# Designing a nanobody against a glutaredoxin-related protein

The target is a glutaredoxin-related protein from Hoylesella shahii: MTKVFVMATCPDCTQVKQKLAGNPAYELIDIGEHVRNLKQFLTLRDSNEAFNNAKTHGSVGIPCFLFEDGTVKFDLDSLNLDNIPSGSACSLDGKGC

The starting nanobody, numbered sequentially along its chain, is: EVQLAESGGGLVEPGGSLRLSCAASGRISRIYFMGWGRQAPGKQRELVATIDEDGETDYVDSVKGRFTISRDNAKNTVYLQMNSLKPEDTAVYYCNALAMDYDHRPSFSWGQGTQVTVSS

Here is the predicted structure of the unmutated complex.
């Protein structure tokens, strides 16, 4: 199960939450809702080099996708959904979701 | 971006007490959490204590019963009362905060840190 760290009012996170709603392959973790969620996120953020760019630019680093193999990504296109892995659903002739 | 200023560190004998303070500032509309982490030489930073806007607290097991986090919402300030200090509590203590600005942008910061040394 892929963990997805978000915050309720973050615009980029809103899109992610809508696309992943009801998908059992993903666990949405809102870091503003419970200290337990923040603790998980900060442990990852402090220990993972993927956050170096976020730290340098003063951003929180959300939305954040933590895959089961430990890989961290920050964009929706990195998700391997049943309907999206070829890029076909998000990349239909309109060029971008 | 939330700005954090820590104070209160120092040298204390085992069994002694210190009180850390951290003030948050900036164009902040809401602070979801304030808290403390610590980093000893050669170790990863660990979260020590966190308090939410409703006063709910969380502590790492190693400090339960000895440390107390509290928050003054009017001053956007968090405190860490550290009692019964042990040599293994020696570390740089960093304040943190997760906040939202008036433009609904999230912000997270660690402070510059304050040294706590427990030694006879």
């Amino acid at each position: 199960m892929t963990k997805v760290f978000v915050m309720a009012t973050c615009p980029d996170c809103t899109q992610v939450k809508q696309k992943l709603a009801g998908n059992p392959a993903y666990e949405l973790i809102d870091i503003g809702e419970h200290v337990r969620n923040l603790k998980q996120f900060l442990t990852l953020r402090d220990s993972n080099e993927a956050f170096n760019n976020a730290k340098t630019h003063g951003s929180v680093g959300i939305p954040c996708f933590l895959f089961e193999d430990g890989t961290v990504k920050f964009d929706l296109d990195s998700l391997n959904l049943d309907n999206i892995p070829s890029g076909s659903a998000c990349s239909l002739d309109g060029k971008g979701c | 971006e939330v700005q954090l200023a820590e104070s209160g560190g120092g040298l204390v004998e085992p069994g002694g007490s210190l009180r850390l303070s951290c003030a948050a500032s900036g164009r902040i509309s809401r602070i979801y959490f304030m808290g403390w982490g610590r980093q000893a030489p050669g170790k990863q930073r660990e979260l020590v204590a966190t308090i939410d806007e409703d006063g709910e607290t969380d502590y790492v097991d190693s400090v339960k019963g000895r440390f107390t986090i509290s928050r003054d919402n009017a001053k956007n300030t968090v405190y860490l009362q550290m009692n019964s200090l042990k040599p293994e509590d020696t570390a740089v203590y960093y304040c943190n905060a997760l906040a939202m600005d008036y433009d609904h942008r999230p912000s997270f910061s660690w402070g510059q840190g304050t040294q706590v040394t427990v030694s006879s």

All structures and changes in binding described here are computed predictions, not measurements.

## CDR3 and the surface around target Met7

Problem: Binder Leu98, in CDR3, packs against target Met7 and Ile31. What follows from mutating Leu98 to Phe?

Solution: The mutation is expected to hurt badly. The variant has no reliable docked position, perhaps because a rigid ring fits poorly where the branched leucine sat.

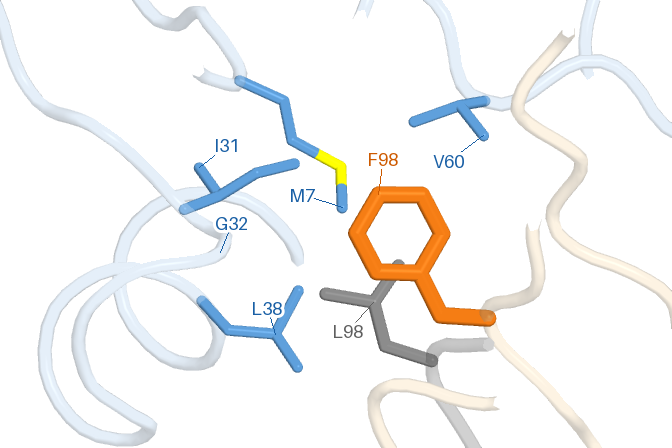
Leu98 to Phe near target Met7, Ile31 and Leu38, with the old side chain gray, the new one orange and target residues blue. Each close-up shows one of several predicted models, with close polar atoms joined by dashes; only those that persist from model to model count as bonds in the text.

Problem: Binder Met100, also in CDR3, only grazes target Met7 and Thr9. How does Met100 to Gly compare?

Solution: The prediction is about level, and the starting design remains the current lead. Glycine makes no consistent contact, which suggests that the methionine contributes little in this design.

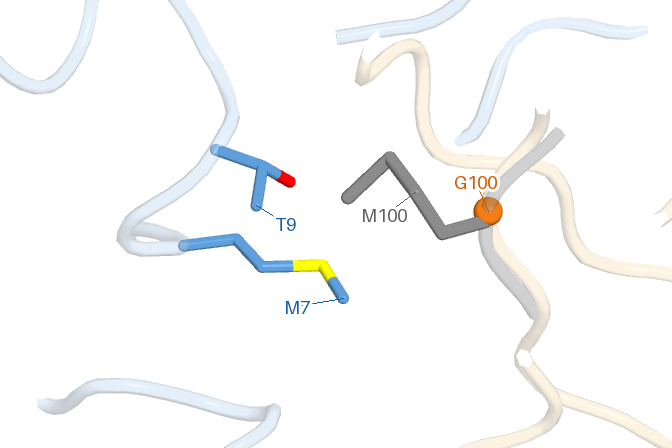
Met100 to Gly beside target Met7 and Thr9.

Problem: One variant combines Leu98 to Phe, Met100 to Ile and Phe108 to Leu. The first two sites face target Met7, while Phe108, in CDR3, lies against target Leu42, Arg45 and Val60. How does it fare?

Solution: It comes out behind in the prediction. Phe98 keeps the leucine's partners and adds target Leu38, Ile100 rests on Thr9, and Leu108 adds Phe41. Phe98 can evidently dock in this company, but the added contacts do not explain the decline, and no single mutation can be blamed.

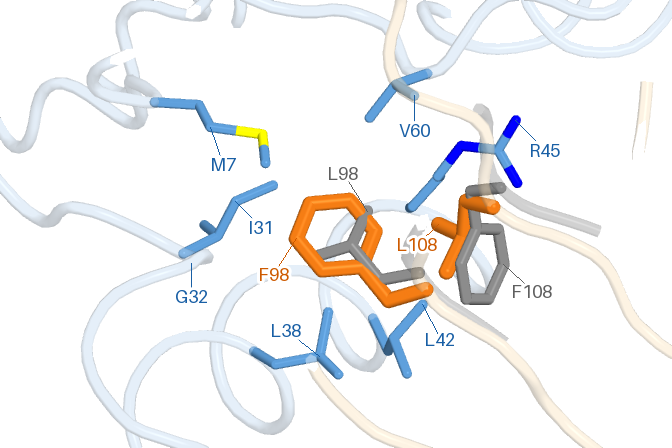
Leu98 to Phe and Phe108 to Leu among target Met7, Ile31, Leu38, Leu42, Arg45 and Val60.

## CDR1 and CDR3 across the binding face

Problem: In CDR1, binder Tyr32 touches target Met7 and Gly32, and binder Phe33 covers target Gly32, His34, Val35 and Leu38. What happens with Tyr32 to Thr, Phe33 to Lys and Phe108 to Asp, the last facing target Leu42, Arg45 and Val60?

Solution: The variant falls far behind in the prediction, with no trustworthy binding arrangement. Three aromatic rings disappear and two charges arrive at largely nonpolar surfaces, a plausible combined cause.

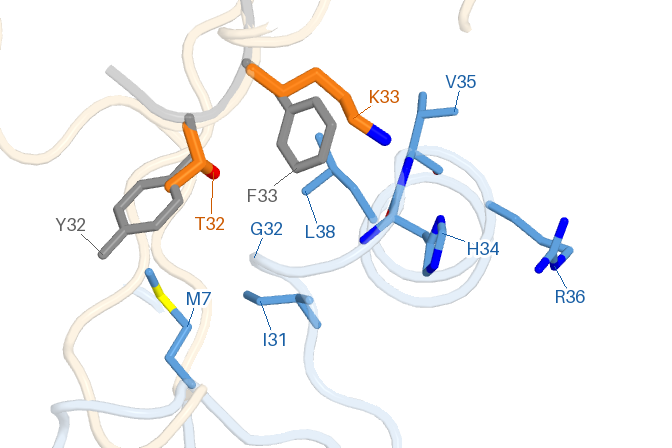
Phe33 to Lys and Tyr32 to Thr, overlaid on the current lead's pose near target Met7, Gly32, His34, Val35 and Leu38.

Problem: Phe33 to Tyr adds one hydroxyl to the binder ring that covers target Gly32, His34, Val35 and Leu38. What is the effect?

Solution: The mutation is expected to hurt. Tyrosine keeps all four partners and hydrogen-bonds to the backbone of target His34 and Val35. Those bonds may not repay the cost of stripping water from the hydroxyl and fitting it in.

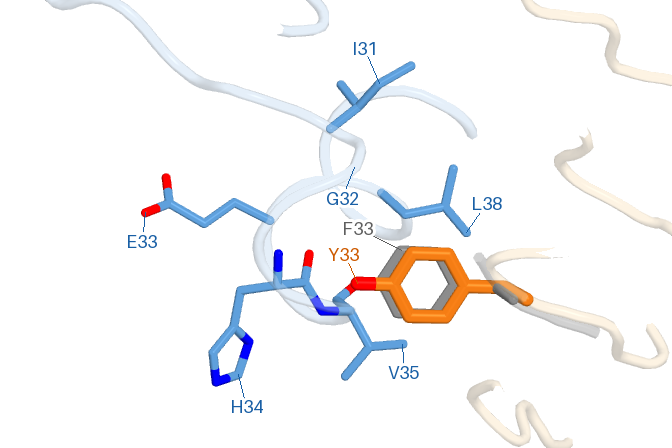
Phe33 to Tyr beside target Gly32, His34, Val35 and Leu38.

Problem: Consider Phe33 to Asn, Met100 to Leu and Phe108 to Leu together. The old binder residues meet the target around Val35, Thr9 and Leu42, respectively. Where does this variant land?

Solution: It lands far behind in the prediction and cannot be placed with confidence. Small, polar asparagine probably covers target Val35 and Leu38 poorly, though its effect is not isolated here.

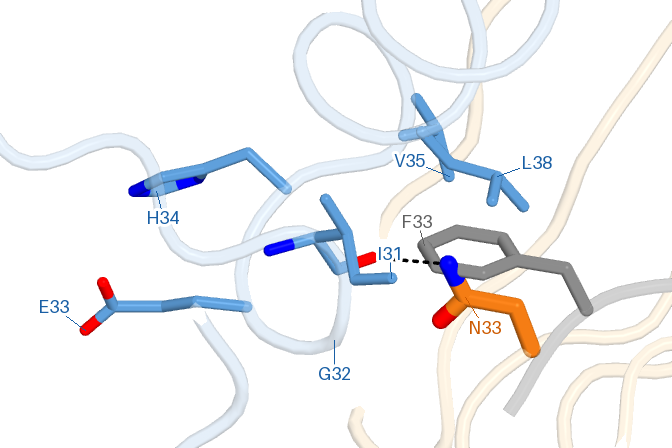
Phe33 to Asn near target Gly32, His34, Val35 and Leu38.

Problem: At the contact with target Met7 and Ile31, what comes of changing binder Leu98 to Tyr?

Solution: Tyrosine is expected to hurt severely, and no dependable complex emerges. Like phenylalanine, it may be the wrong size and shape, and it also brings a hydroxyl to a nonpolar patch.

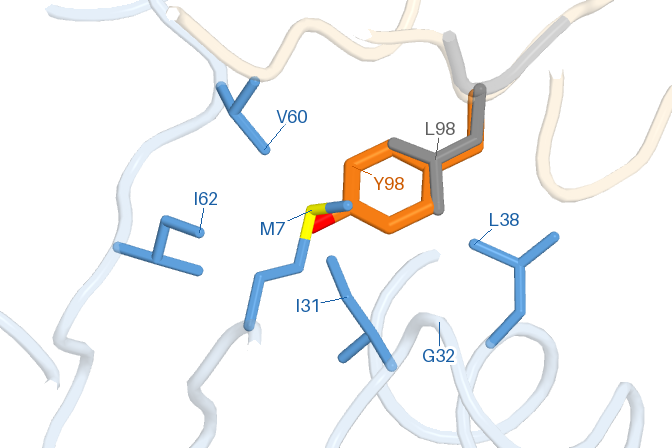
Leu98 to Tyr, overlaid on the current lead's pose near target Met7, Ile31 and Leu38.

Problem: Binder Tyr32 rests on target Met7 and Gly32, Ser107 in CDR3 brushes target Val60, and Phe108 meets target Leu42, Arg45 and Val60. How do Tyr32 to Arg, Ser107 to Gly and Phe108 to Leu fare together?

Solution: The variant comes out ahead in the prediction and becomes the current lead, carrying all three mutations forward. Arg32 gives up target Met7 but stays on Gly32 and hydrogen-bonds to the backbone of target Gly32 and Glu33. Gly107 still only brushes Val60, while Leu108 adds Phe41 to its partners.

Elsewhere, binder Met100 settles against target Met7, and framework Trp110 against target Leu42. Arginine's hydrogen-bond donors and a closer nonpolar fit could both contribute, but the credit belongs to the set.

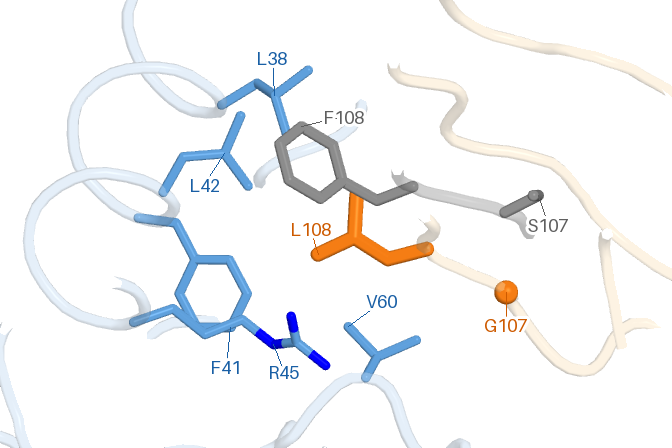
Phe108 to Leu and Ser107 to Gly near target Phe41, Leu42, Arg45 and Val60.

Problem: In this new current lead, binder Leu98 still packs against target Met7 and Ile31. What does Leu98 to Phe do now?

Solution: It is again expected to hurt badly, leaving the docking uncertain. Leu108 is present, as in the earlier variant where Phe98 docked, so a smaller residue at 108 does not by itself ensure room for the ring.

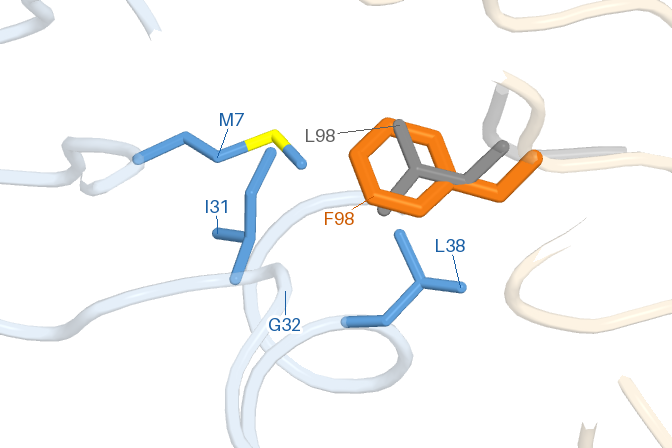
Leu98 to Phe near target Met7, Ile31, Gly32 and Leu38.

## CDR2 and the target helix

Problem: Binder Thr50, in CDR2, touches only Val35 of the target helix. What is the result of Thr50 to Phe?

Solution: The mutation is expected to help, and Phe50 joins the current lead. The ring keeps target Val35 and also reaches Leu38, Lys39 and Leu42. It probably covers a nonpolar helix face, including the carbon stem of the lysine, that threonine is too short to span.

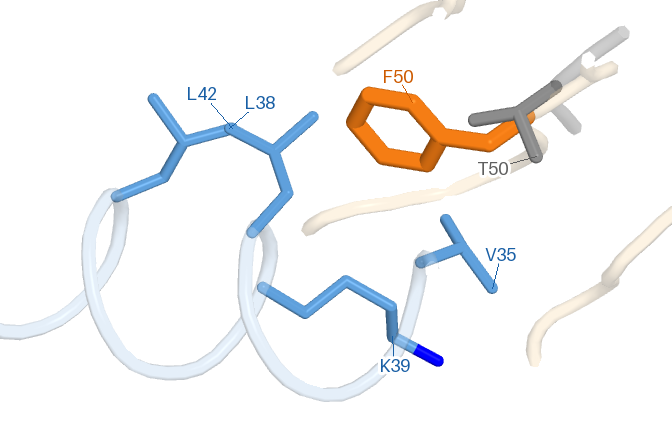
Thr50 to Phe beside target Val35, Leu38, Lys39 and Leu42.

## CDR3 between the helix and loops

Problem: Binder Leu108 sits among target Phe41, Leu42, Arg45 and Val60. How does Leu108 to Arg compare?

Solution: It comes out far behind in the prediction, without a credible bound position. A positive charge is probably costly among these nonpolar groups, especially beside the target's own Arg45.

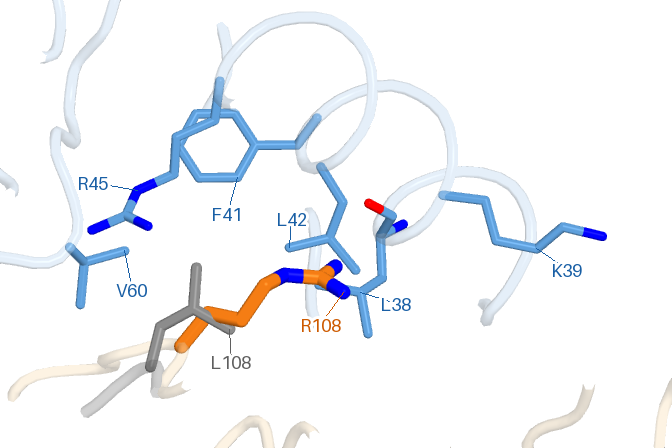
Leu108 to Arg, overlaid on the current lead's pose near target Phe41, Leu42, Arg45 and Val60.

Problem: Binder Leu98 now contacts target Leu38 as well as Met7 and Ile31. What follows from Leu98 to Trp?

Solution: Tryptophan is expected to hurt greatly, and the variant finds no reliable placement. With all three aromatic replacements faring poorly, the likely constraint is limited space.

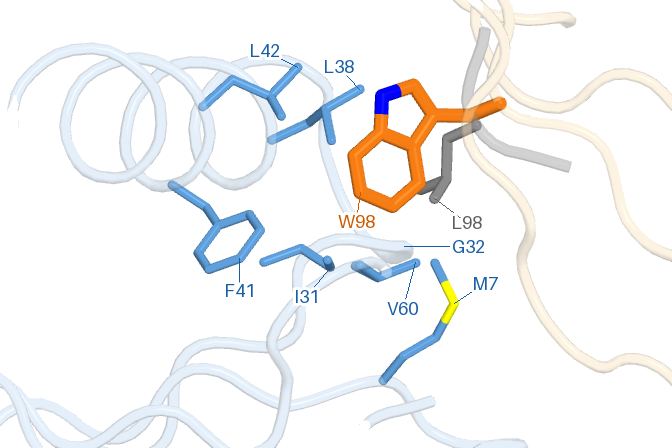
Leu98 to Trp near target Met7, Ile31 and Leu38.

Problem: Binder Pro106, in CDR3, lies against target Met7, Cys10 and Val60. What does Pro106 to Ile do?

Solution: The variant comes out behind in the prediction. Isoleucine keeps the same three partners, but the backbone hydrogen bond between binder His104 and target Thr9 disappears. Proline's constrained backbone may hold the loop in the shape that bond needs.

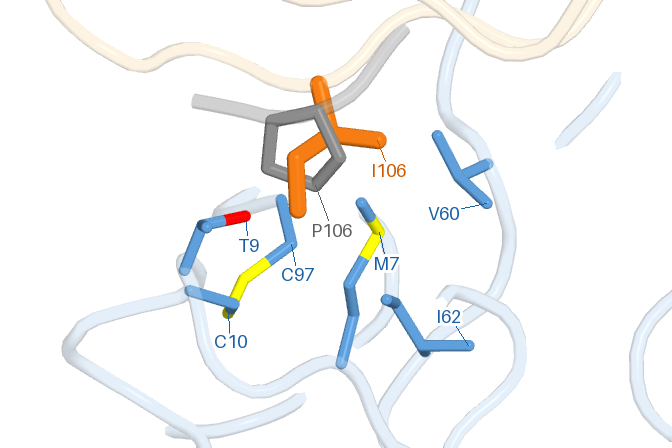
Pro106 to Ile near target Met7, Thr9, Cys10 and Val60.

Problem: Binder Arg32 bonds to the backbone of target Gly32 and Glu33, while Leu98 and Leu108 occupy the patches around target Ile31 and Phe41. What about Arg32 to Leu, Leu98 to Pro and Leu108 to Gln?

Solution: Together they are expected to hurt badly, and the complex cannot be modelled with confidence. Leucine lacks arginine's side-chain donors, proline may distort the base of CDR3, and glutamine is polar. Their separate costs are unknown.

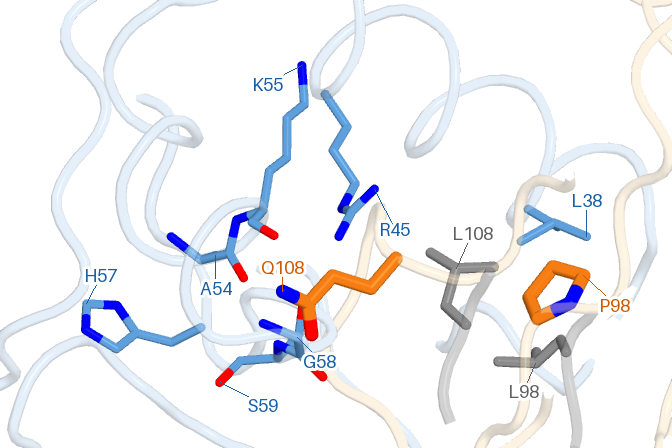
Leu108 to Gln and Leu98 to Pro, overlaid on the current lead's pose with target Leu38, Arg45 and Ala54 among the residues drawn.

## The binder loops around target Val35

Problem: Binder Phe33 still covers target Gly32, His34, Val35 and Leu38. How does Phe33 to Glu fare?

Solution: It falls far behind in the prediction, with no convincing docked arrangement. Replacing the ring with a carboxylate probably sacrifices packing and puts a charge where water cannot easily reach it.

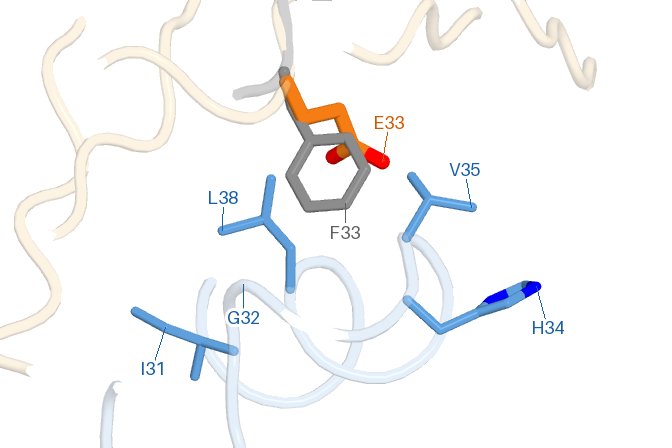
Phe33 to Glu, overlaid on the current lead's pose near target Gly32, His34, Val35 and Leu38.

Problem: Binder Arg32 and Phe33 meet the target stretch from Gly32 to Leu38, and Met100 packs against target Met7 and Thr9. What results from Arg32 to Lys, Phe33 to Met and Met100 to Tyr?

Solution: The combination is expected to hurt. Lys32 touches target Met7 and Gly32 but lacks arginine's backbone bonds. Met33 keeps the ring's partners and adds target Glu33. Tyr100 retains its packing and hydrogen-bonds to the backbone of target Ala8 and Thr9, while binder Pro106 trades target Met7 for Ile62. Losing the arginine's bonds and the flat ring may outweigh these gains.

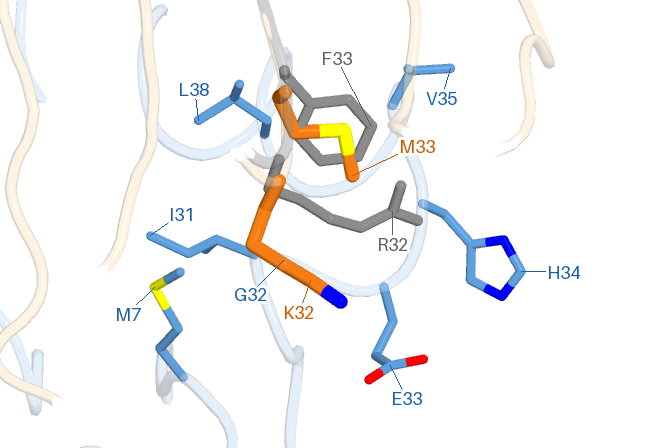
Phe33 to Met and Arg32 to Lys near target Met7, Gly32, Glu33, His34, Val35 and Leu38.

Problem: Binder Asp58, in CDR2, touches target Val35 and forms a salt bridge with Lys39. Pro106 meets target Met7, Cys10 and Val60, and Leu108 meets the patch around target Phe41. What happens with Asp58 to Trp, Pro106 to Asn and Leu108 to Phe?

Solution: The variant comes out far behind in the prediction, and its position on the target is uncertain. Phe108 docks in the starting design, so removing the salt bridge and the proline are likelier causes, though neither is isolated here.

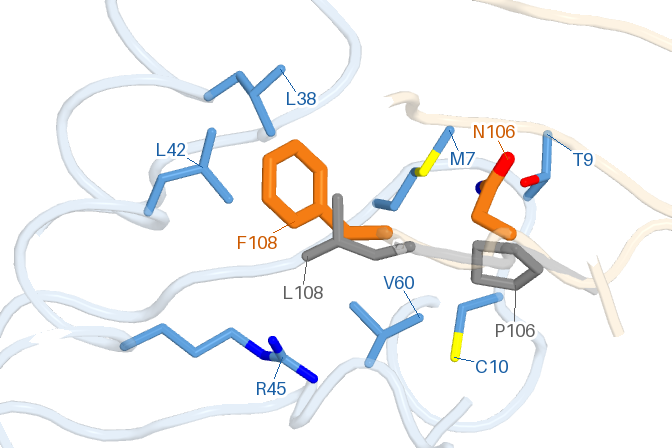
Leu108 to Phe and Pro106 to Asn, overlaid on the current lead's pose near target Met7, Cys10, Leu42, Arg45 and Val60.

## What this target wants from a binder

The best design carries Tyr32 to Arg, Thr50 to Phe, Ser107 to Gly and Phe108 to Leu. It comes out far ahead of the start in the prediction, with a confidently modelled interface.

Its sequence is: EVQLAESGGGLVEPGGSLRLSCAASGRISRIRFMGWGRQAPGKQRELVAFIDEDGETDYVDSVKGRFTISRDNAKNTVYLQMNSLKPEDTAVYYCNALAMDYDHRPGLSWGQGTQVTVSS

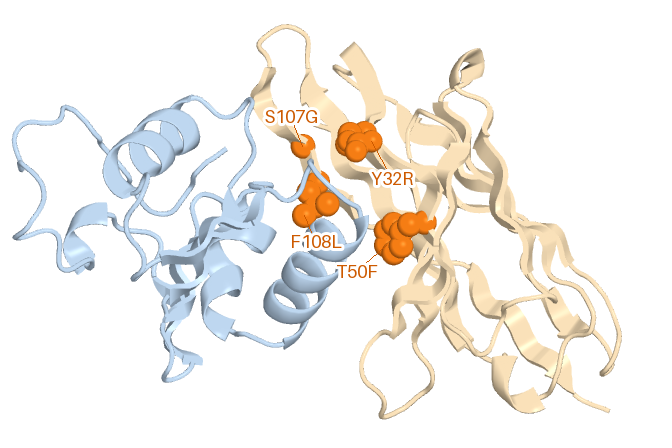
The whole final complex, with the target pale blue, the binder pale orange and side chains that differ from the start shown as orange spheres.

The predictions favor nonpolar coverage of the target helix at Val35, Leu38, Phe41 and Leu42. Binder Phe33, Phe50 and Leu108 supply much of it, supported by framework Leu47 and Trp110. Phe50 is the only gain traced to a single mutation. Toward target Met7, the preferred residues are a compact leucine at binder position 98 and a proline at 106, which may position His104 for its backbone bond to target Thr9.

The favored design also has polar anchors. Binder Arg32 bonds to the backbone of target Gly32 and Glu33, binder Asp58 pairs with target Lys39, and the binder's framework Arg45 pairs with target Asp46, although none of these is tested alone.

The predictions argue against aromatic rings at binder position 98, charge at 33 or 108, a hydroxyl on the ring at 33, and replacing Pro106. Extra contacts or hydrogen bonds are not sufficient: the predictions favor enlarging a side chain where nonpolar target surface appears uncovered, and preserving its shape where it already fits.